# Reshaping a nanobody against a YcfA family protein

The target is a YcfA family protein from Cyanophyceae.

Target sequence: MTKKEKLEKKAKERPQNLTFEEFETLLRQSGWILSRQKGSHRLWCSPNRQLLPIQPRKDGKAKLYQVQQFLNYQEEEKQCL

Starting nanobody, numbered sequentially along the chain: QVQLQESGGGLVMTGGSLRLSCAVSGRTSSIEAVAWFRQAPGKEREFVSGMLWRDGSTYSADSVKDRFTISRDKTKNTVYLQMNSLKPEDTAVYYCAAVALDYDSSRGGWQLYFYWGQGTQVTVSS

Here is the predicted structure of the unmutated complex.
């Protein structure tokens, strides 16, 4: 299983365990580009013009609603292909 | 508003090096980020390396981070991808992409847009 496949599975099945670094790795491997940063706030942009501002939780993990929003955008992108 | 033109692709032997160029023209003051992607036959397009325009920070995919370096020449509005220690699995069409701030009259405001070049073929032979 590739790193992308492992991270996608983790994001879908165990998002509470996904670190912020793992989340950003998944974004990169999904074709998103980091477009701006200010402190811990980072703005990601997909090739289909979706915008996702993210920041880590205090414990260094990804915020669950942001992971879900990413997954929703990825599902919408599949339906438009 | 932004045009991208890749160059520098070609045929190279395993272990060799290439430098790709991405000439950026049009409204270059609005650029927020530039990145390289690649797509091998039968595979999805994948991220390779990117650069934030404002502070020059870079980030790369784990599979290439020790071999590929993204850089730019501000005076020429050109972004480079230096590819070292090339392997057959690096064979792909390489695309330059940019994210830029542009006005969208249908939304009544400024939006970030993704712009693509046409791609340049890199072939690594064994």
């Amino acid at each position: 299983m590739t790193k992308k496949e492992k991270l996608e599975k983790k994001a879908k099945e165990r998002p509470q365990n996904l670190t912020f670094e793992e989340f950003e790795t998944l974004l990169r491997q999904s074709g998103w580009i980091l477009s701006r940063q200010k402190g811990s706030h980072r703005l990601w942009c997909s090739p289909n013009r979706q915008l996702l501002p993210i920041q880590p939780r205090k414990d260094g993990k990804a915020k669950l609603y942001q992971v879900q929003q990413f997954l929703n955008y990825q599902e919408e992108e599949k339906q438009c292909l | 508003q932004v045009q991208l033109q890749e160059s520098g692709g070609g045929l190279v032997m395993t272990g060799g090096s290439l430098r790709l160029s991405c000439a950026v023209s049009g409204r270059t003051s609005s650029i927020e980020a530039v990145a390289w992607f690649r797509q091998a036959p039968g595979k999805e397009r994948e991220f390779v390396s990117g650069m934030l325009w404002r502070d020059g920070s870079t980030y790369s995919a784990d599979s290439v981070k020790d071999r590929f370096t993204i850089s730019r020449d501000k005076t020429k509005n050109t972004v480079y991808l230096q590819m070292n220690s090339l392997k057959p699995e690096d064979t792909a069409v390489y695309y330059c992409a940019a994210v830029a701030l542009d006005y969208d009259s249908s939304r009544g405001g400024w939006q970030l847009y993704f712009y693509w070049g046409q791609g340049t073929q890199v072939t690594v032979s064994s």

All structures and binding outcomes below come from computation, and none has been measured.

## 1. What does A33->L do in CDR1?

The modelled interface deteriorates. The binder's A33 only grazes the target strand at I33, L34 and S35, and with leucine there the nanobody has no reliable pose. The gap beside this strand may be too narrow for a larger side chain. The starting design remains the current lead.

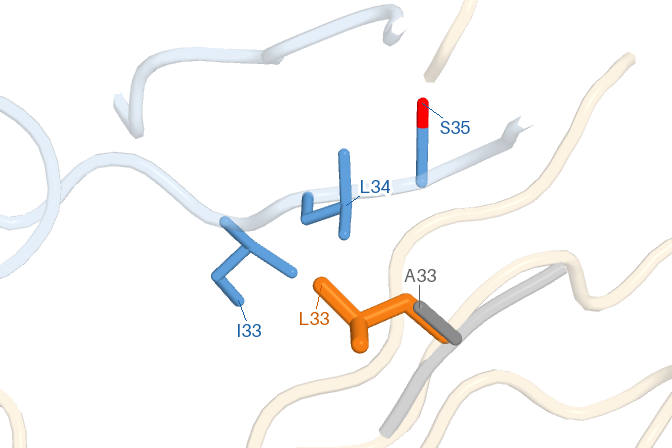
A33->L, overlaid on the earlier pose near target I33, L34 and S35, with the old side chain gray, the new one orange and target residues blue. Throughout, dashed lines are the polar contacts of just the one model drawn; the text follows the consensus of the predictions, so the two can differ.

## 2. How do E32->Q and A33->V fare together?

The pair is predicted to be deleterious. Binder E32 rests against target S35 and R36 and forms a salt bridge with the arginine. Glutamine removes that charge while valine enlarges position 33. Either could explain why the candidate's placement becomes uncertain, and neither is kept.

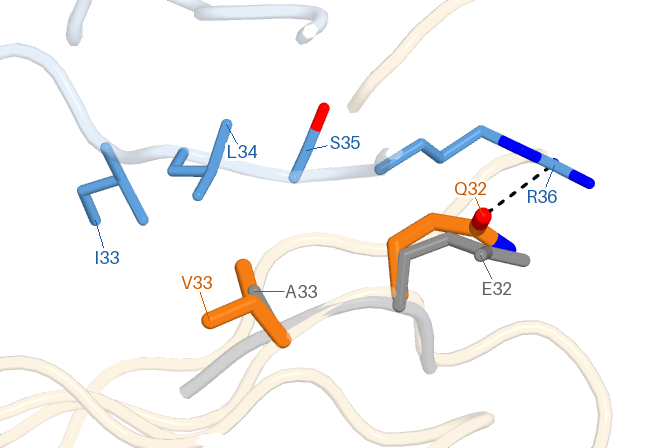
E32->Q and A33->V with target I33, L34, S35 and R36.

## 3. What follows from L52->I with V99->A?

The modelled interface deteriorates. L52 in CDR2 lies against target L34, S35 and Q37, while V99 in CDR3 covers target I33 and C45. Isoleucine changes the branching at one site, and alanine removes nonpolar surface at the other. No dependable pose emerges to separate their effects, and the current lead stands.

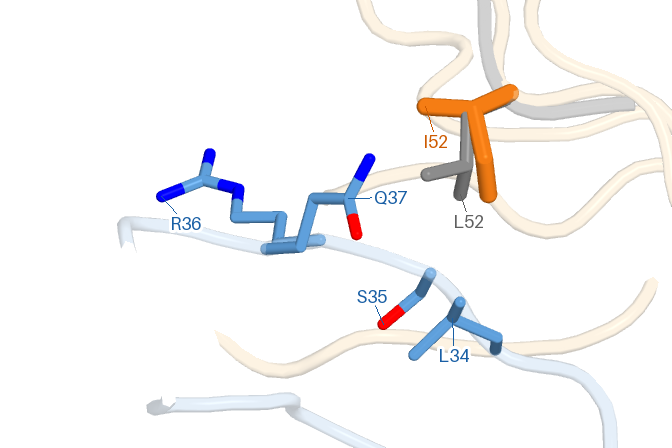
L52->I, overlaid on the earlier pose, with target L34, S35, R36 and Q37.

## 4. What happens with A33->I, S57->Y and V99->I?

This combination is predicted to be deleterious and is dropped. Binder S57 in CDR2 hydrogen-bonds to target Q37, a bond that the much longer tyrosine would struggle to reproduce. Both isoleucines add bulk near target I33. Crowding is plausible, though the complex is too uncertain to show where.

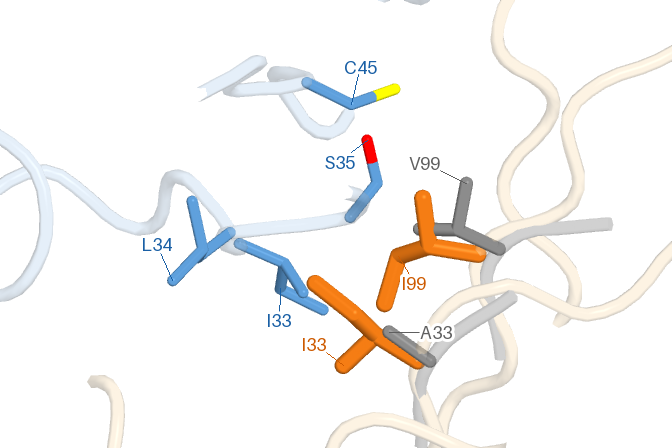
V99->I and A33->I, overlaid on the earlier pose, with target I33, L34, S35 and C45.

## 5. How does the binder respond to L52->V, Y59->R and F114->L?

Its modelled interface deteriorates. Y59 in CDR2 leans on target R28 and L34 and hydrogen-bonds to the L34 backbone, so arginine could put a positive charge beside R28. F114 in CDR3 covers target I33, C45, S46 and P47. Its ring is lost, and position 52 shrinks too. With no convincing pose, the cause stays unresolved and the current lead is unchanged.

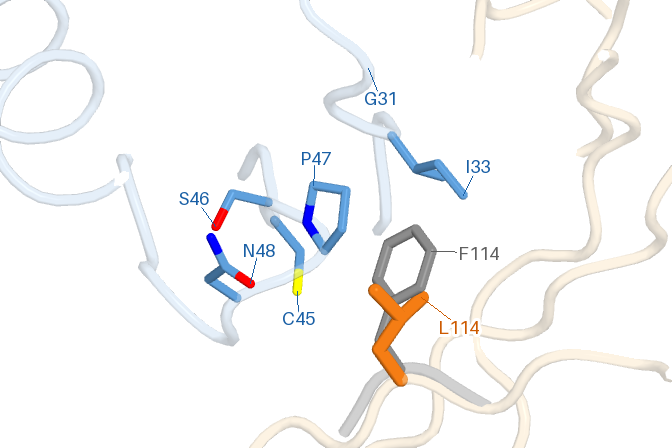
F114->L, overlaid on the earlier pose, with target G31, I33, C45, S46, P47 and N48.

## 6. What does L52->I do alone?

The modelled interface improves, and this candidate becomes the current lead. Isoleucine keeps leucine's contacts with target L34, S35 and Q37 and also reaches R36. Branching nearer the backbone seems to suit this strand without changing the side chain's size. In hindsight, V99->A is the likely liability in candidate 3.

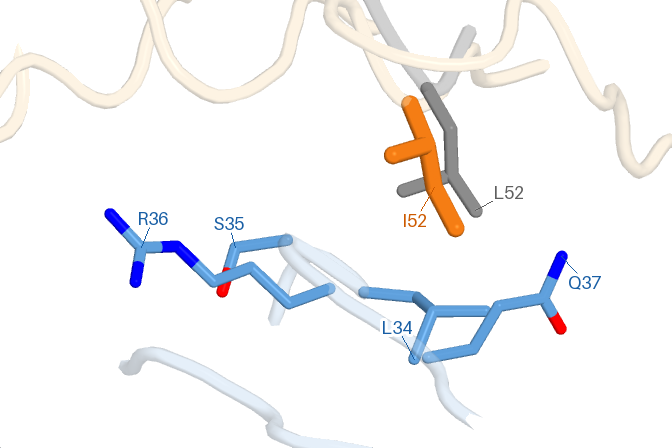
L52->I with target L34, S35, R36 and Q37.

## 7. What is the effect of A97->V in CDR3?

It is predicted to be strongly deleterious. Binder A97 makes only glancing contact with target I33, yet valine leaves the nanobody without a settled pose. The extra methyl groups may crowd the interface or disturb the base of CDR3, so a light contact need not mean spare room. Alanine stays.

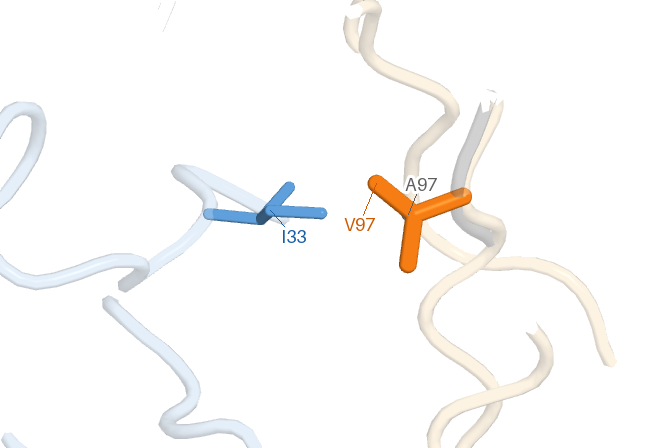
A97->V, overlaid on the earlier pose, with target I33.

## 8. Where do A33->M and Y59->L take the design?

The modelled interface deteriorates sharply. In the current lead, binder A33 sits against target S35 and binder Y59 against target L34. Methionine lengthens the former, and leucine strips the ring and hydroxyl from the latter. Either might upset the fit along the strand. The candidate cannot be placed reliably and is set aside.

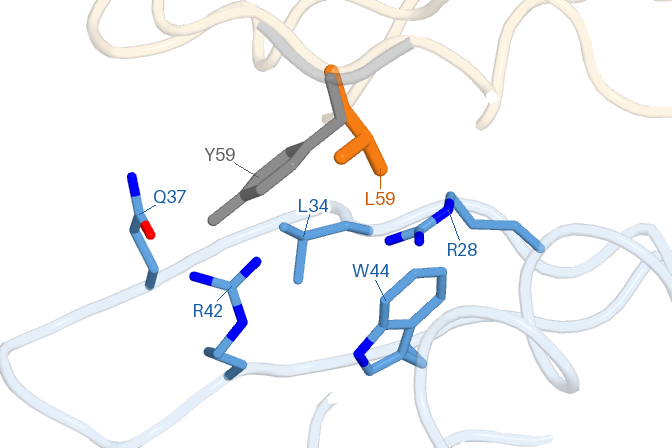
Y59->L, overlaid on the earlier pose, with target R28, L34, Q37, R42 and W44.

## 9. What comes of I52->Q with A97->W?

The prediction is strongly deleterious, and neither replacement carries forward. Binder I52 spans target L34 through Q37, and glutamine exchanges its compact hydrocarbon for a flexible, polar chain. Tryptophan greatly enlarges position 97 beside target I33, where even valine is costly. No trustworthy pose shows how much each contributes.

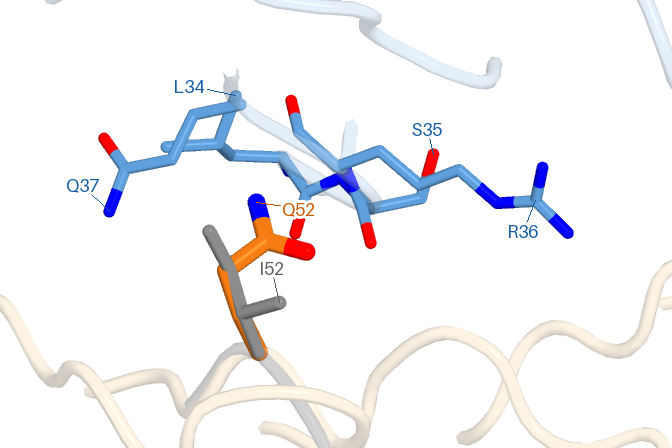
I52->Q, overlaid on the earlier pose, with target L34, S35, R36 and Q37.

## 10. How do I52->V and Y59->L work out?

The modelled interface deteriorates greatly, so the current lead holds. Both binder residues touch target L34, and both replacements are smaller. Thinner packing on the strand could explain the loss of a defined pose, but neither replacement is tested alone.

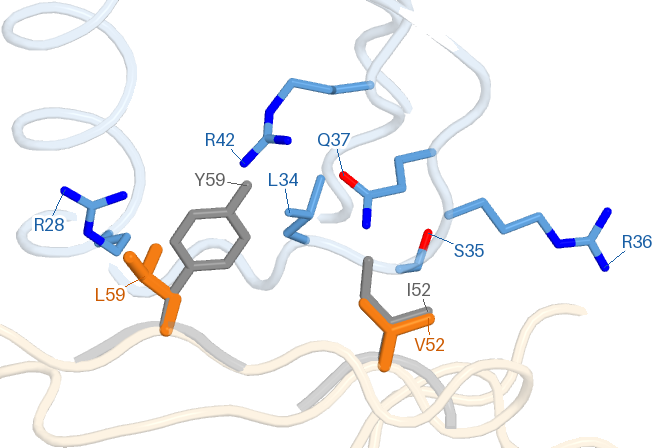
Y59->L and I52->V, overlaid on the earlier pose, with target R28, L34, S35, R36, Q37 and R42.

## 11. What does D55->G change in CDR2?

It is predicted to be deleterious. Binder D55 hydrogen-bonds to target Q37, whereas glycine makes no lasting contact. Binder S57 loses its bond to Q37 too, and new packing of binder E32 on target R36 does not compensate. The aspartate, which is retained, probably helps hold this turn in position.

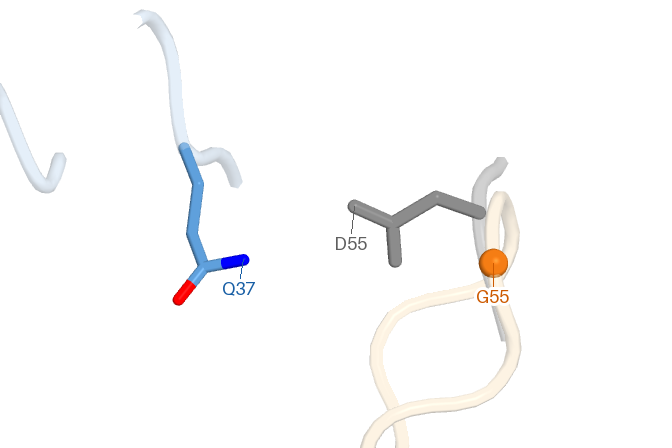
D55->G with target Q37.

## 12. What results from A33->M, Y113->H and F114->I?

A large deterioration of the modelled interface follows, and the candidate is discarded. Methionine again adds bulk beside target S35. In CDR3, histidine shortens the side chain lying against target R49, and isoleucine removes the ring covering target I33, S46 and P47. The pose is too doubtful to single out a cause.

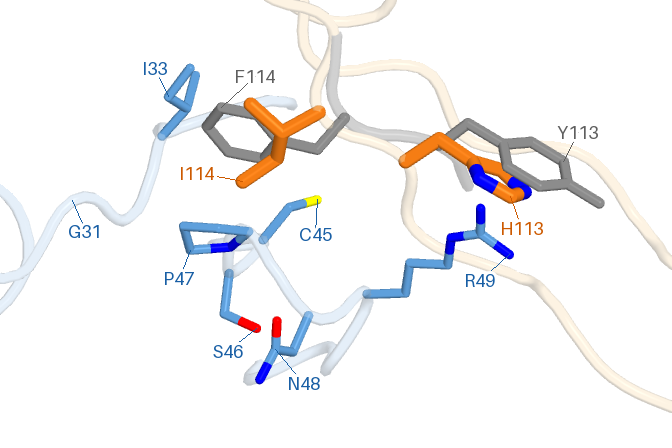
F114->I and Y113->H, overlaid on the earlier pose, with target G31, I33, C45, S46, P47, N48 and R49.

## 13. What does E32->D do in CDR1?

It is predicted to be beneficial and joins the current lead. Both glutamate and aspartate form a salt bridge with target R36, so the contacts do not explain the gain. The shorter side chain may give up less freedom of movement when it pairs with the arginine.

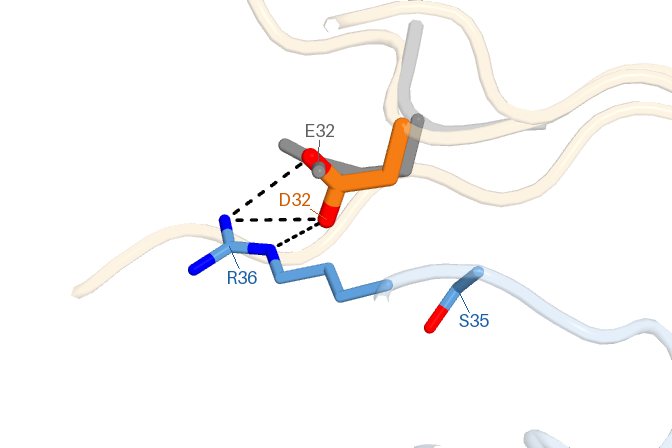
E32->D with target S35 and R36.

## 14. How does A33->G combine with F114->Y?

The modelled interface improves, and both replacements are adopted. Binder A33 presses on target S35, while glycine just skims I33, L34 and S35. Tyrosine preserves the ring's packing on target I33, S46 and P47 and adds a hydrogen bond to the backbone of G31, in a neighbouring loop. Binder Y59 also gains contact with target W44. A closer approach to the strand and the added hydroxyl are both plausible benefits, and this candidate cannot separate them.

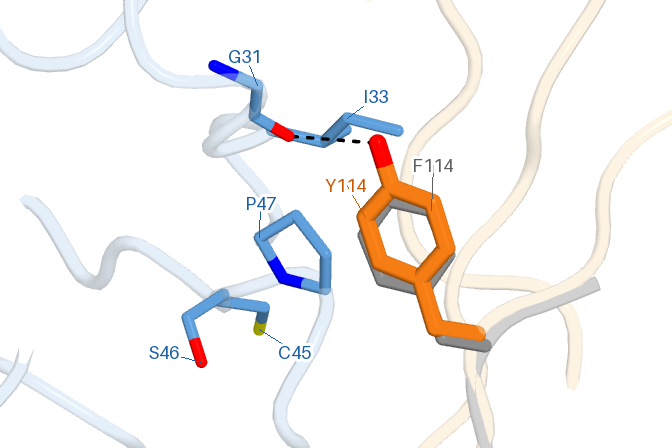
F114->Y with target G31, I33, C45, S46 and P47.

## 15. What happens on making Y114->N?

The replacement is predicted to be strongly deleterious. Asparagine hydrogen-bonds to the backbone of target S46 and P47, but gives up tyrosine's packing and its bond to target G31. Elsewhere, the backbone of binder L101 gains a bond to target R36, while that of framework F47 loses one to target Q29. New polar contacts apparently cannot substitute for a ring over this patch, so tyrosine remains.

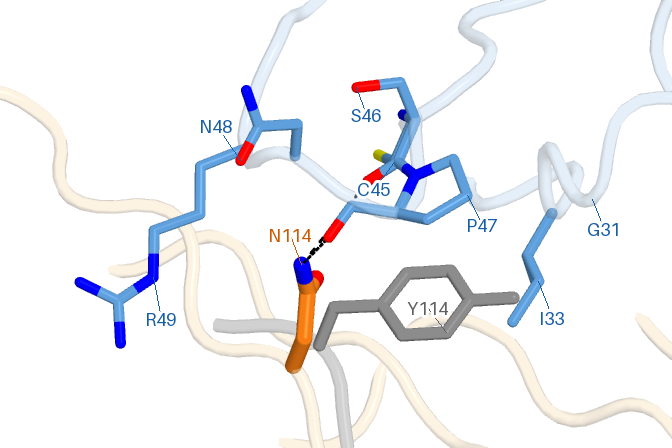
Y114->N with target G31, I33, C45, S46, P47, N48 and R49.

## 16. What is the outcome of A97->W with L101->N?

The modelled interface deteriorates severely, leaving the current lead in place. Tryptophan reaches well beyond alanine to lie on target I33, S46 and P47. Asparagine, also in CDR3, keeps leucine's contact with target R36 but loses L51.

The whole nanobody shifts. Binder D32 gains a hydrogen bond to target S35, and framework E44 meets target L81. However, framework F37 moves from target I33 to P47, and framework F47 loses its hold on target R28 and Q29. The large ring may be prying the framework away, although L101->N could share responsibility.

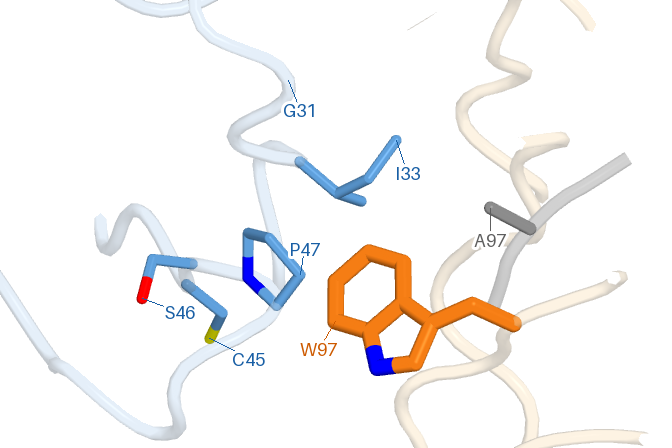
A97->W with target G31, I33, C45, S46 and P47.

## 17. What do V99->T, W110->L and Y113->D do in CDR3?

Together they are predicted to be beneficial, and all enter the current lead. Threonine, similar in shape to valine, stays against target I33 and C45 and adds a hydrogen bond to S35. Position 110 has no persistent target contact before or after. Y113 has none in the preceding lead, while aspartate brushes target R49, where its negative charge could help. The new hydrogen bond is the most visible explanation, but no replacement is isolated.

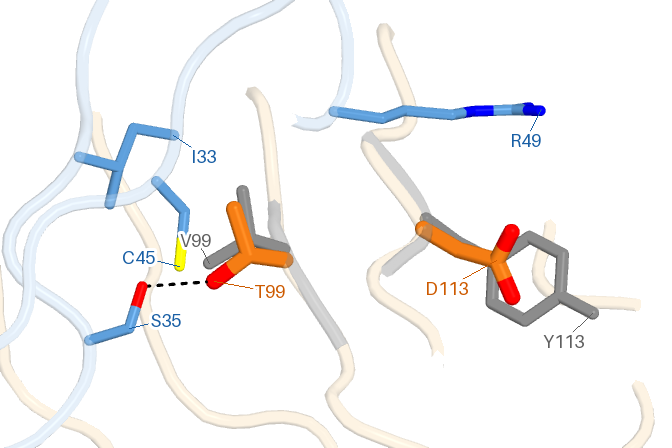
V99->T and Y113->D with target I33, S35, C45 and R49.

## What does this target want from a binder?

Candidate 17 is the best design overall, with a confidently modelled interface that is greatly improved over the start. It carries E32->D, A33->G, L52->I, V99->T, W110->L, Y113->D and F114->Y.

Final sequence: QVQLQESGGGLVMTGGSLRLSCAVSGRTSSIDGVAWFRQAPGKEREFVSGMIWRDGSTYSADSVKDRFTISRDKTKNTVYLQMNSLKPEDTAVYYCAATALDYDSSRGGLQLDYYWGQGTQVTVSS

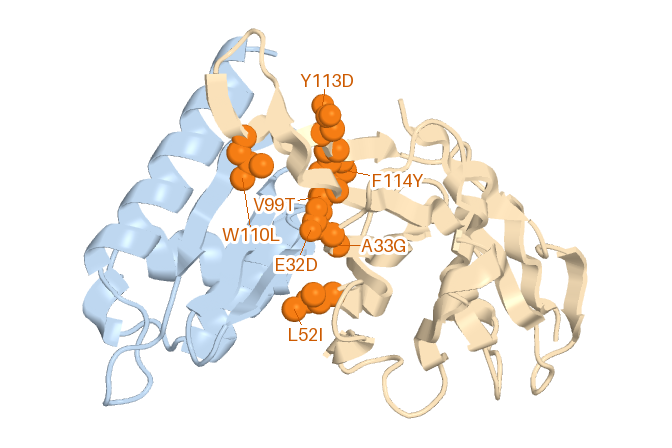
The final complex, with the target pale blue, the binder pale orange and side chains that differ from the start as orange spheres.

The predictions favor a close fit along the target strand from I33 to Q37. On the binder, that means a short acid at 32 for target R36, isoleucine at 52 across the strand, and D55 and S57 bonding to target Q37. Binder Y59 contributes a ring against target R28, L34 and W44, plus a backbone hydrogen bond.

Around target I33, C45 and P47, the favored side chains combine packing with a hydroxyl: threonine at binder 99 and tyrosine at 114, each introduced alongside other replacements. Framework F37 and F47 cover the adjoining surface, framework E44 pairs with target K4, and binder L101 and L112 meet target L51. Apart from L101, these supporting positions are untested.

The predictions argue against enlarging binder positions 33 and 97, removing the ring at 114 or trading D55 for glycine. Replacing Y59 also looks risky, though it is tried only in combination. Small changes that preserve existing packing fare best, and extra contacts are of little use when they come at the cost of the framework's hold.